Client: The target is a DinI family protein, with this sequence: MFVELVYDKRNVAQFPKAAEIIKSELTKRVHHLFTTADVRVKPMQTNSLNTDASKSDKEKLNLMLEEADQ

The starting binder is a nanobody: QVQLQESGGGLVQAGGSLRLSCAASERSLSISIMGWFRQGPGKEREFAAAISLSYGETYYADSVKGRFTISRDNDKNTVYLQMNSLKPDDTAVYYCAAADILKATNLLRESGYKYWGQGTQVTVSS

Structure prediction before any mutation:
């Protein structure tokens, strides 16, 4: 299983080591659900989540990220 | 719900030092960045400093770089702002703020932060 967060680099470009911080935070949260998942981050001009996870597991990932915002 | 409480503000002479504290009411997975903003008289609220809670990476506004140091104590869910070599221009209400970096908001702007404290007054006399 891989989990890749595509994030809008324009919003965090000035913050030093933003990519490393994002990867660290995402890894911590994803490994809470799927301890062996390969966690990736990709700076682009949009926000999305890419994964080879099953539909059910992808729903768990999306819910986790939405709940962190609540 | 995360609540932020600032402390440590007060009156100090120019050249002096103060240490601000901001305690978070709970450790939340949705908080990965904490920072300080300040609002001087007649000015807009502006970014001063931020820290990542997991890595301790810091970023400072140019106006405070070299004089202010942000730090964290994750066991107490607290961040600190050590302010040295204070100037009258540092007079402001200082606000603690928290955000989730996974939302990819602009963390140098107040709109990038979801949670806010009530503010603590710092007054630097000449």
């Amino acid at each position: 299983m891989f989990v890749e967060l595509v994030y809008d680099k324009r919003n965090v470009a000035q913050f030093p080591k933003a990519a490393e911080i994002i990867k660290s935070e995402l890894t911590k949260r994803v490994h809470h659900l799927f301890t062996t998942a390969d966690v990736r981050v990709k700076p682009m001009q949009t926000n999305s989540l890419n994964t080879d996870a099953s539909k059910s597991d992808k729903e768990k990932l999306n819910l986790m990220l939405e709940e962190a915002d609540q | 719900q995360v609540q932020l409480q600032e402390s440590g503000g007060g009156l100090v002479q120019a050249g002096g030092s103060l240490r601000l504290s901001c305690a978070a009411s709970e450790r939340s997975l949705s908080i990965s960045i904490m920072g300080w903003f300040r609002q001087g008289p007649g000015k807009e609220r502006e970014f001063a400093a931020a820290i990542s809670l997991s890595y301790g990476e810091t970023y400072y506004a140019d106006s405070v770089k070299g004089r202010f140091t942000i730090s964290r104590d994750n066991d107490k869910n607290t961040v600190y702002l050590q302010m040295n070599s204070l100037k009258p221009d540092d007079t402001a209400v200082y606000y603690c703020a928290a955000a989730d970096i996974l939302k990819a908001t602009n963390l140098l702007r107040e709109s990038g932060y979801k949670y806010w404290g009530q503010g603590t007054q710092v007054t630097v006399s000449s």

Where do they meet?

Consultant: Numbering each chain sequentially, the site includes the target's loop around Phe15, the helix carrying Ile21, Ile22, Glu25 and Arg29, and the C-terminal tail. All three binder CDRs take part. Every structure and outcome here is computed rather than measured, so real binding may differ. Each step is compared with the template, the best design so far.

Client: Quick check on Y55L/T58A/K114R: gain, loss or wash?

Consultant: A predicted wash, so the template stays. In CDR2, Leu55 keeps the tyrosine's packing against target Glu20 and Ile21 but loses Ser24, while position 58 only grazes target Pro16 either way. In CDR3, Arg114 keeps the hydrogen bond to the target's Asp69 backbone. The aromatic ring at 55 seems dispensable.

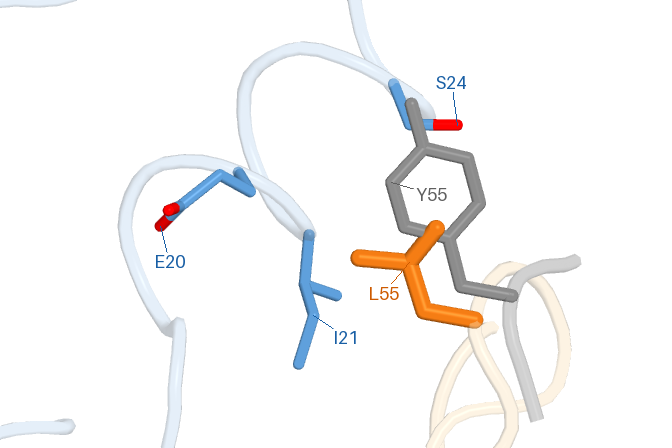
Y55L beside target Glu20, Ile21 and Ser24, with the old side chain gray, the new one orange and target residues blue. These views use one predicted model apiece and draw its polar contacts as dashes; a bond that most other predictions lack is treated as absent in the text.

Client: What is the expected binding outcome of I33T?

Consultant: Probably diminished binding, so it is dropped. This CDR1 position still touches target Phe15, but smaller, more polar threonine is presumably a poorer partner for the ring. Binder Glu57 also loses its salt bridge with target Lys17.

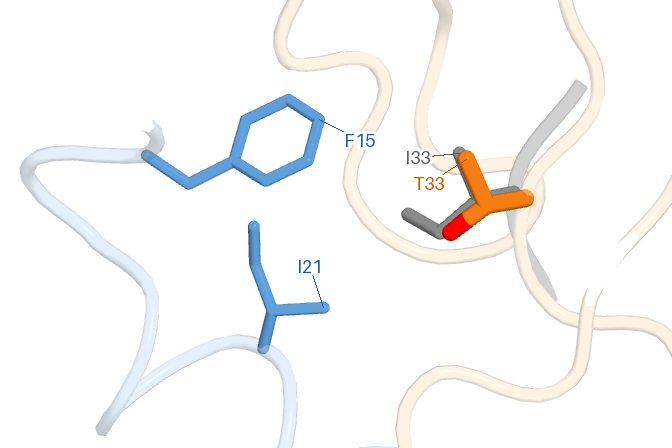
I33T with target Phe15 and Ile21.

Client: How does S30Y/Y55V/L102V change binding?

Consultant: It boosts predicted binding and becomes the template. In CDR1, Ser30 touched target Ala68, whereas Tyr30 lies against Arg29 and Glu67 and hydrogen-bonds to the Met64 backbone. Val55 keeps only target Ile21, and CDR3's Val102 gives up Leu26 but retains Ile22, Glu25 and Arg29. Tyrosine's reach is a plausible benefit, though no mutation is isolated.

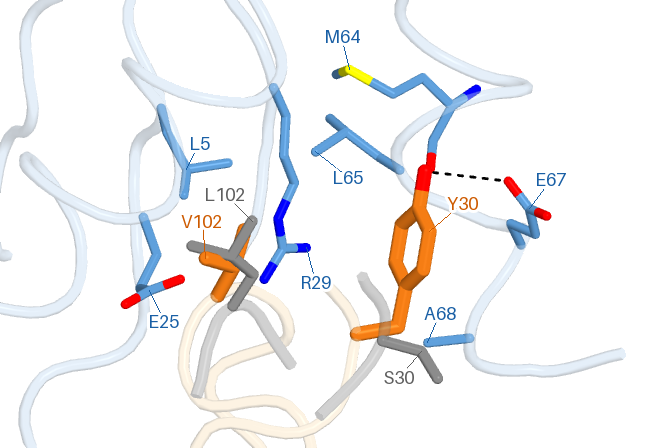
L102V and S30Y among target residues including Glu25, Arg29, Met64 and Glu67.

Client: How does D100N/V102L/T105V affect the favourability of binding?

Consultant: It goes down sharply in the prediction, and the template stays. In CDR3, neutral Asn100 replaces the salt bridge to target Arg29 with hydrogen bonds to Arg29 and Glu67. Leu102 regains target Leu26, and Val105 only brushes Asn11. The lost charge pair may matter, but so may either other change.

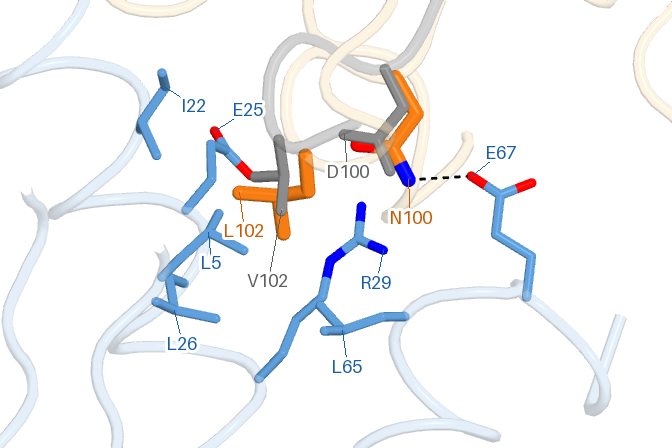
V102L and D100N near target Ile22, Leu26, Arg29 and Glu67.

Client: Is I101Y/A104Y/Y115F likely to gain or lose affinity?

Consultant: Likely to lose a great deal, so none is kept. In the template's CDR3, Ile101 nestles against target Ala18, Ile21 and Ile22, Ala104 touches Tyr7 and bonds through its backbone to Asn11, and Tyr115 has no consistent partner. The variant cannot be placed reliably, so crowding by the new tyrosines is only a guess.

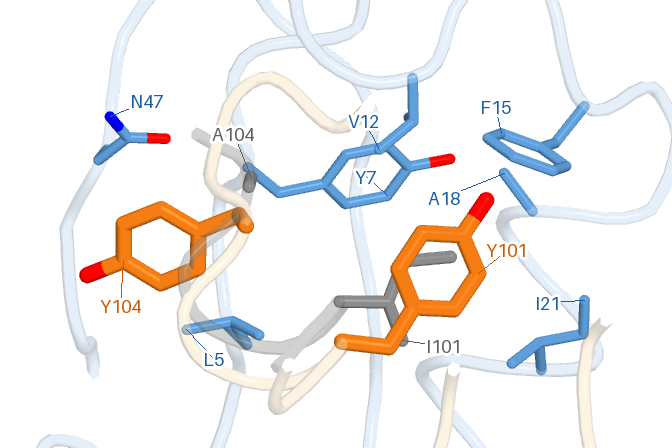
I101Y and A104Y with target residues including Tyr7, Ala18 and Ile21.

Client: Would T105I hurt how the binder sticks?

Consultant: Yes, it's predicted to hurt badly, and it is dropped. Both side chains merely skim target Asn11 and Val12. Binder Ile101 loses target Ala18, but CDR2 gains contacts, so the interface offers no clear explanation. Threonine may help shape CDR3.

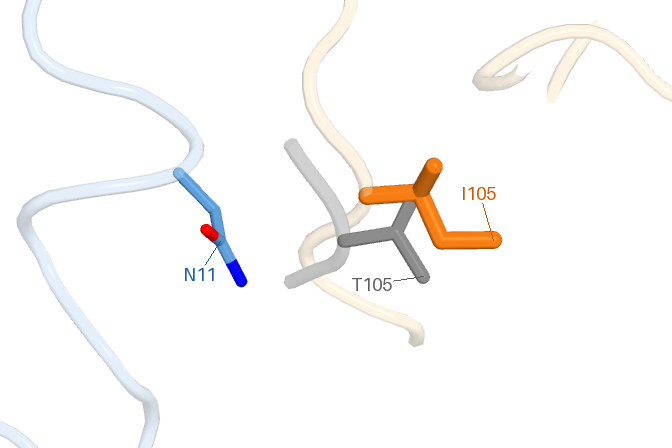
T105I beside target Asn11.

Client: Gain, loss or wash for S32K/V55S/N106T?

Consultant: A large predicted loss, leaving the template unchanged. CDR1's Lys32 adds a salt bridge to target Glu25 but approaches the like-charged Lys28. Ser55 nearly lets go of target Ile21, and position 106 still just grazes Asn11. Binder Leu29 and Tyr30 also lose hydrogen bonds. A new salt bridge does not guarantee a net gain.

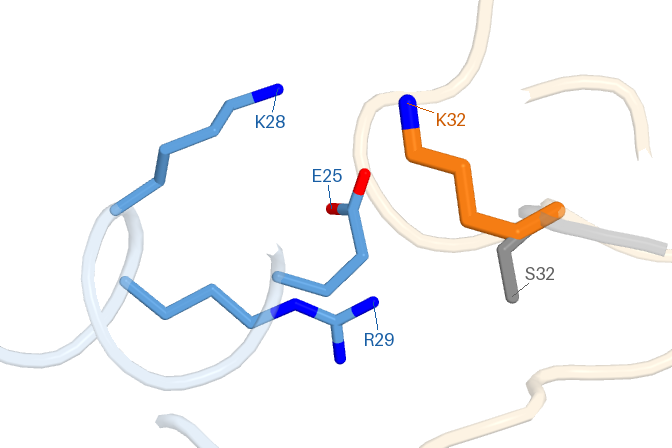
S32K with target Glu25, Lys28 and Arg29.

Client: What should I expect from Y30W/A50W/N106H?

Consultant: Probably weaker binding, so the template stands. Trp30 keeps the bond to the target's Met64 backbone but trades Arg29 for Ala68. Trp50 reaches target Phe15 and Ile21, where alanine hardly touched, and His106 stays peripheral. Binder Ile33 and Glu57 lose Phe15, suggesting that the added bulk displaces existing packing.

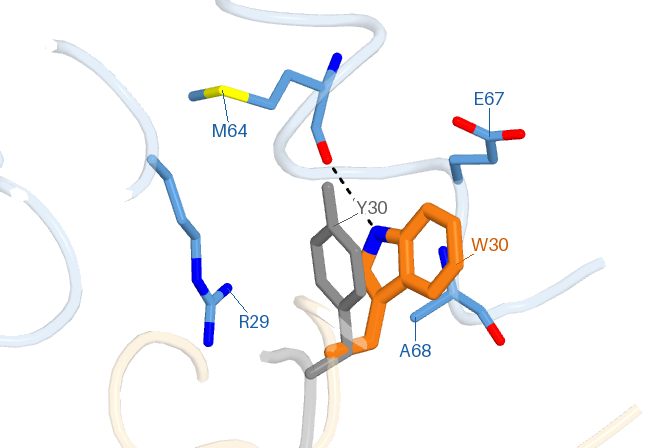
Y30W with target Arg29, Met64, Glu67 and Ala68.

Client: What does S52T do?

Consultant: It strengthens predicted binding and is carried forward. In CDR2, serine scarcely reached target Phe15 and Ile21, while threonine rests against both. Its extra methyl group probably fills a small hydrophobic gap, although binder Ser32 loosens from target Glu25.

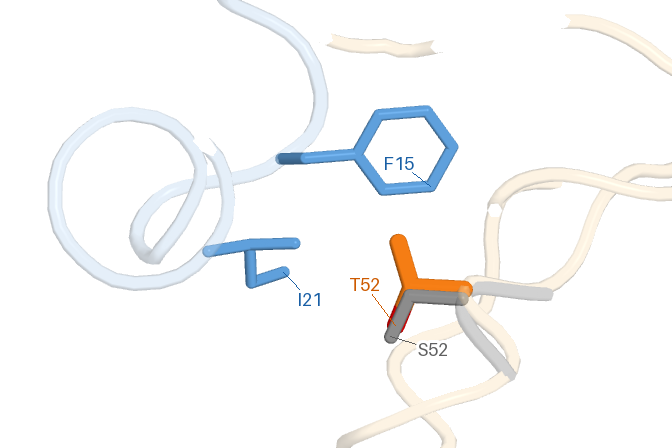
S52T with target Phe15 and Ile21.

Client: Does binding become more or less favourable with V55P/L108V/K114E?

Consultant: Less, in the prediction, so these are discarded. Pro55 still meets target Ile21, and CDR3's Val108 still meets Gln14. Lys114 was hydrogen-bonding to the target backbone from Ala68 to Gln70, whereas Glu114 loses those bonds and sits near the negative Asp69. Repulsion is a reasonable suspect.

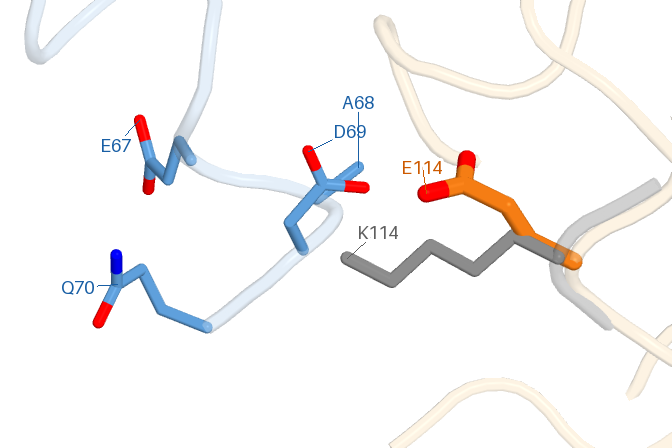
K114E with target Glu67, Ala68, Asp69 and Gln70.

Client: Would you expect Y59Q/A104Y/L108N to gain or lose affinity?

Consultant: It is likely to lose heavily, and the template stays. CDR2's Gln59 keeps target Gln14 and Phe15, and Asn108 swaps packing on Gln14 for hydrogen bonds to it and the Arg10 backbone. Tyr104 meets target Leu5 and Asn47, giving up alanine's Tyr7 contact and backbone bond to Asn11. Both variants containing Tyr104 fare badly, hinting at limited room.

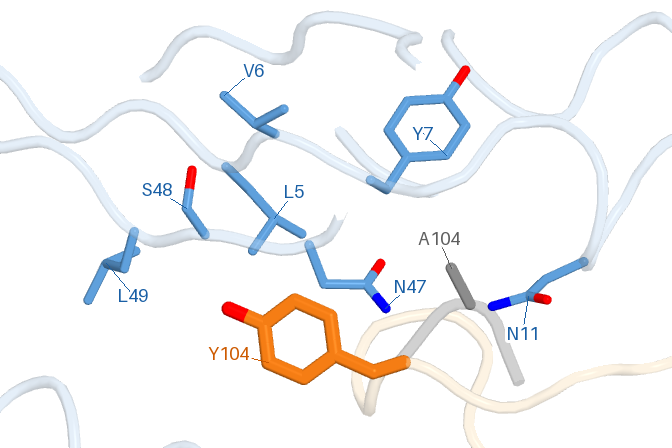
A104Y among target residues including Leu5, Tyr7, Asn11 and Asn47.

Client: Would M34I hurt?

Consultant: No, likely no real effect, and the template keeps methionine. Neither side chain at this CDR1 position makes lasting contact with the target, which fits a neutral hydrophobic swap.

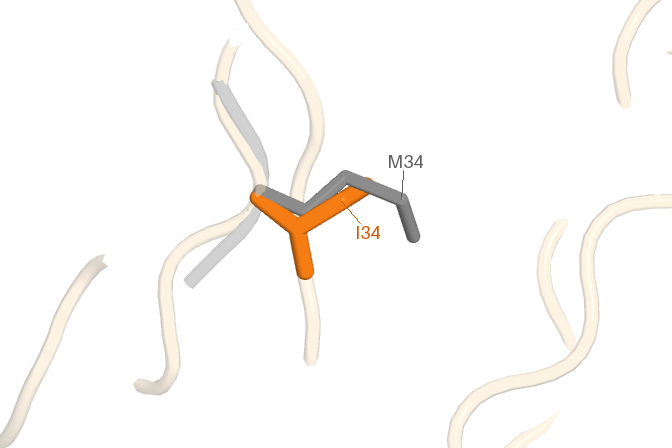
M34I, with no target residue close enough to be drawn.

Client: And D100F: gain, loss or wash?

Consultant: A severe predicted loss, so Asp100 stays. Phenylalanine cannot form the salt bridge with target Arg29, and no dependable binding arrangement emerges. Together with the Asn100 variant, this suggests the negative charge matters, though bulk could contribute here.

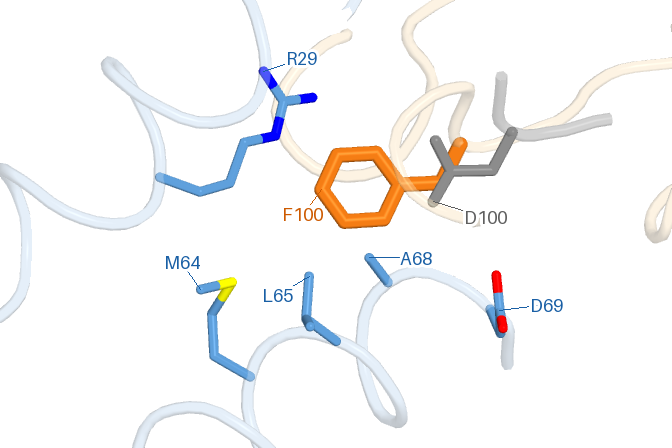
D100F near target Arg29, Met64 and Leu65.

Client: What is the expected outcome of T105I on the current template?

Consultant: Probably much weaker binding, so it is dropped again. Either residue only brushes target Asn11, and this time binder Val102 loses target Ile22. The contacts still explain little, but the repeat suggests threonine has an indirect role.

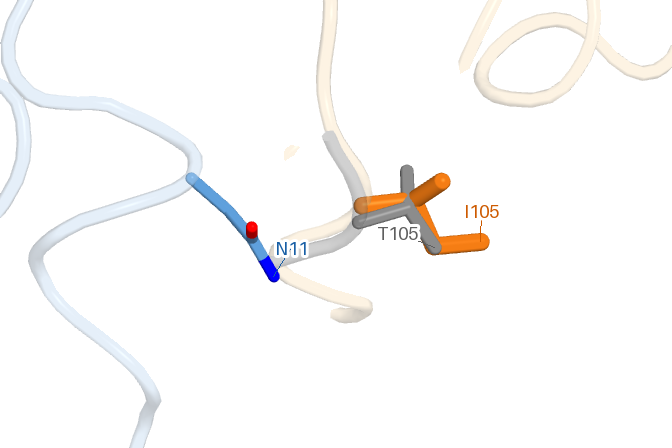
T105I next to target Asn11.

Client: How does S32T/Y59S/E110P change things?

Consultant: It improves predicted binding and becomes the template. Thr32 settles against target Glu25, which serine was only grazing. Ser59 keeps Gln14 and Phe15 without the tyrosine ring. Position 110 stays off the target, though proline might stiffen CDR3. The credit cannot be divided.

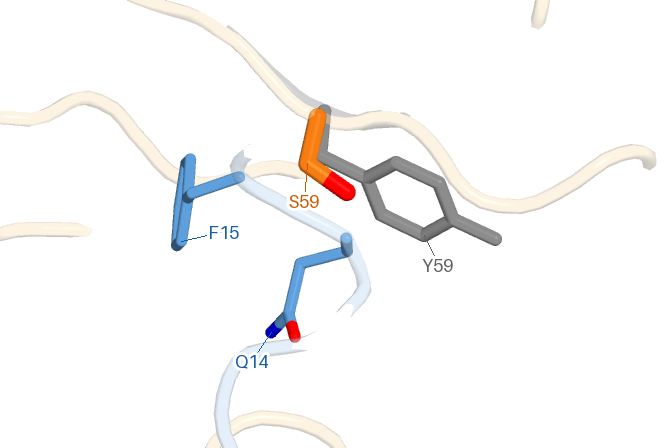
Y59S with target Gln14 and Phe15.

Client: What happens to the favourability of binding with V55L/K103W/K114H?

Consultant: It is predicted to fall steeply, and the template holds. Leu55 adds target Lys17 to its Ile21 contact. CDR3's Trp103 presses on target Leu5 and Leu65, where lysine made only glancing contacts. His114 loses the salt bridge Lys114 now makes with target Glu67. Binder Ile33, Ala104 and Leu108 also lose packing, so the larger side chains may unseat the loops.

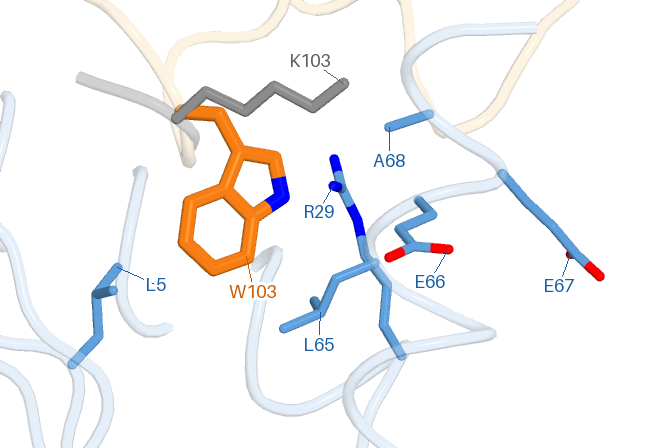
K103W with target residues including Leu5, Leu65 and Glu67.

Client: Is Y30S/V102L/P110E likely to gain or lose affinity?

Consultant: Likely to lose a lot, so these reversions are dropped. Ser30 returns to target Ala68, abandoning Arg29, Glu67 and Met64. Leu102 adds target Glu25 and Leu26, Glu110 has no stable partner, and binder Lys114 loses its salt bridge. This supports Tyr30, Val102 and Pro110 as a group.

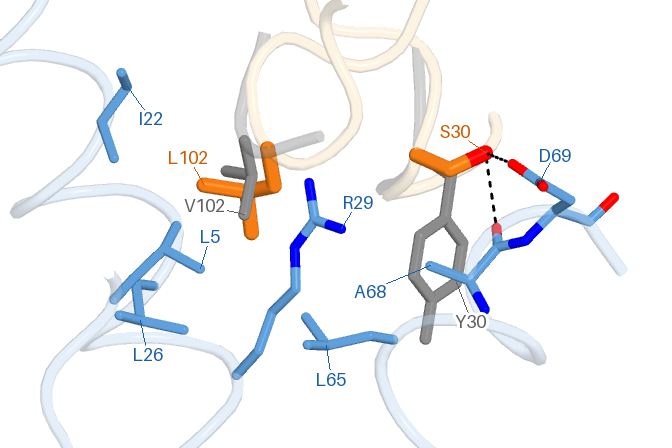
V102L and Y30S near target Ile22, Leu26, Arg29 and Ala68.

Client: Would T32N hurt the binder's hold?

Consultant: No, it probably changes little, so Thr32 stays. Asparagine, also small and neutral, still rests against target Glu25. Binder Tyr30 and Lys114 shift from target Glu67 to Ala68 at no apparent cost.

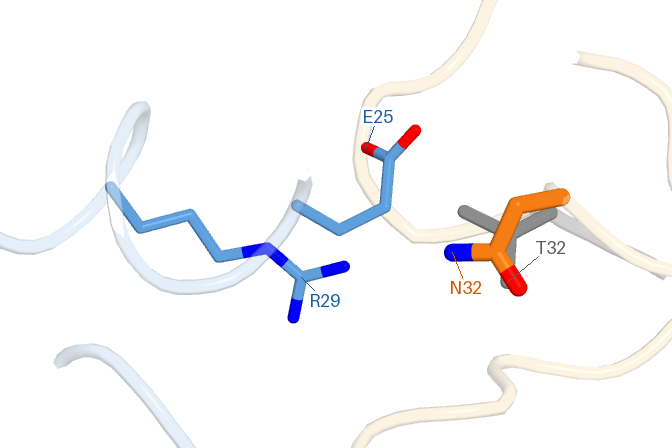
T32N with target Glu25 and Arg29.

Client: Which design comes out best?

Consultant: The one carrying S30Y/S32T/S52T/Y55V/Y59S/L102V/E110P, with a confidently modelled interface and far better predicted binding than the start: QVQLQESGGGLVQAGGSLRLSCAASERSLYITIMGWFRQGPGKEREFAAAITLSVGETSYADSVKGRFTISRDNDKNTVYLQMNSLKPDDTAVYYCAAADIVKATNLLRPSGYKYWGQGTQVTVSS

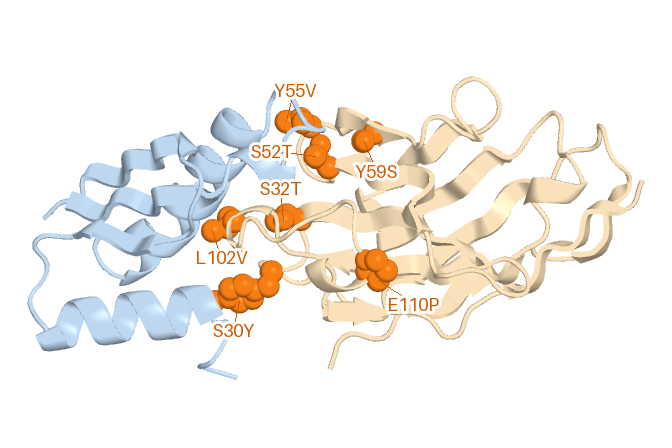
The final complex, with the target pale blue, the binder pale orange and side chains that differ from the start as orange spheres.

Client: So what does this target want from a binder?

Consultant: The predictions favor compact side chains with nonpolar surface around the target's Phe15, Ile21 and Ile22: binder Ile33, Thr52, Val55, Ile101 and Val102. At target Arg29 they favor an acid, Asp100, with Tyr30 alongside reaching the Met64 backbone. Small Ala104 lets the binder backbone meet target Asn11, a small neutral residue at 32 suits Glu25, and a positive charge at 114 suits the acidic tail. Thr105 is worth keeping despite its slight contact.

The single mutations to avoid are I33T, D100F and T105I. Large aromatics at 50, 101, 103 or 104, lysine at 32 and glutamate at 114 also look unfavourable, though each appears only alongside other changes.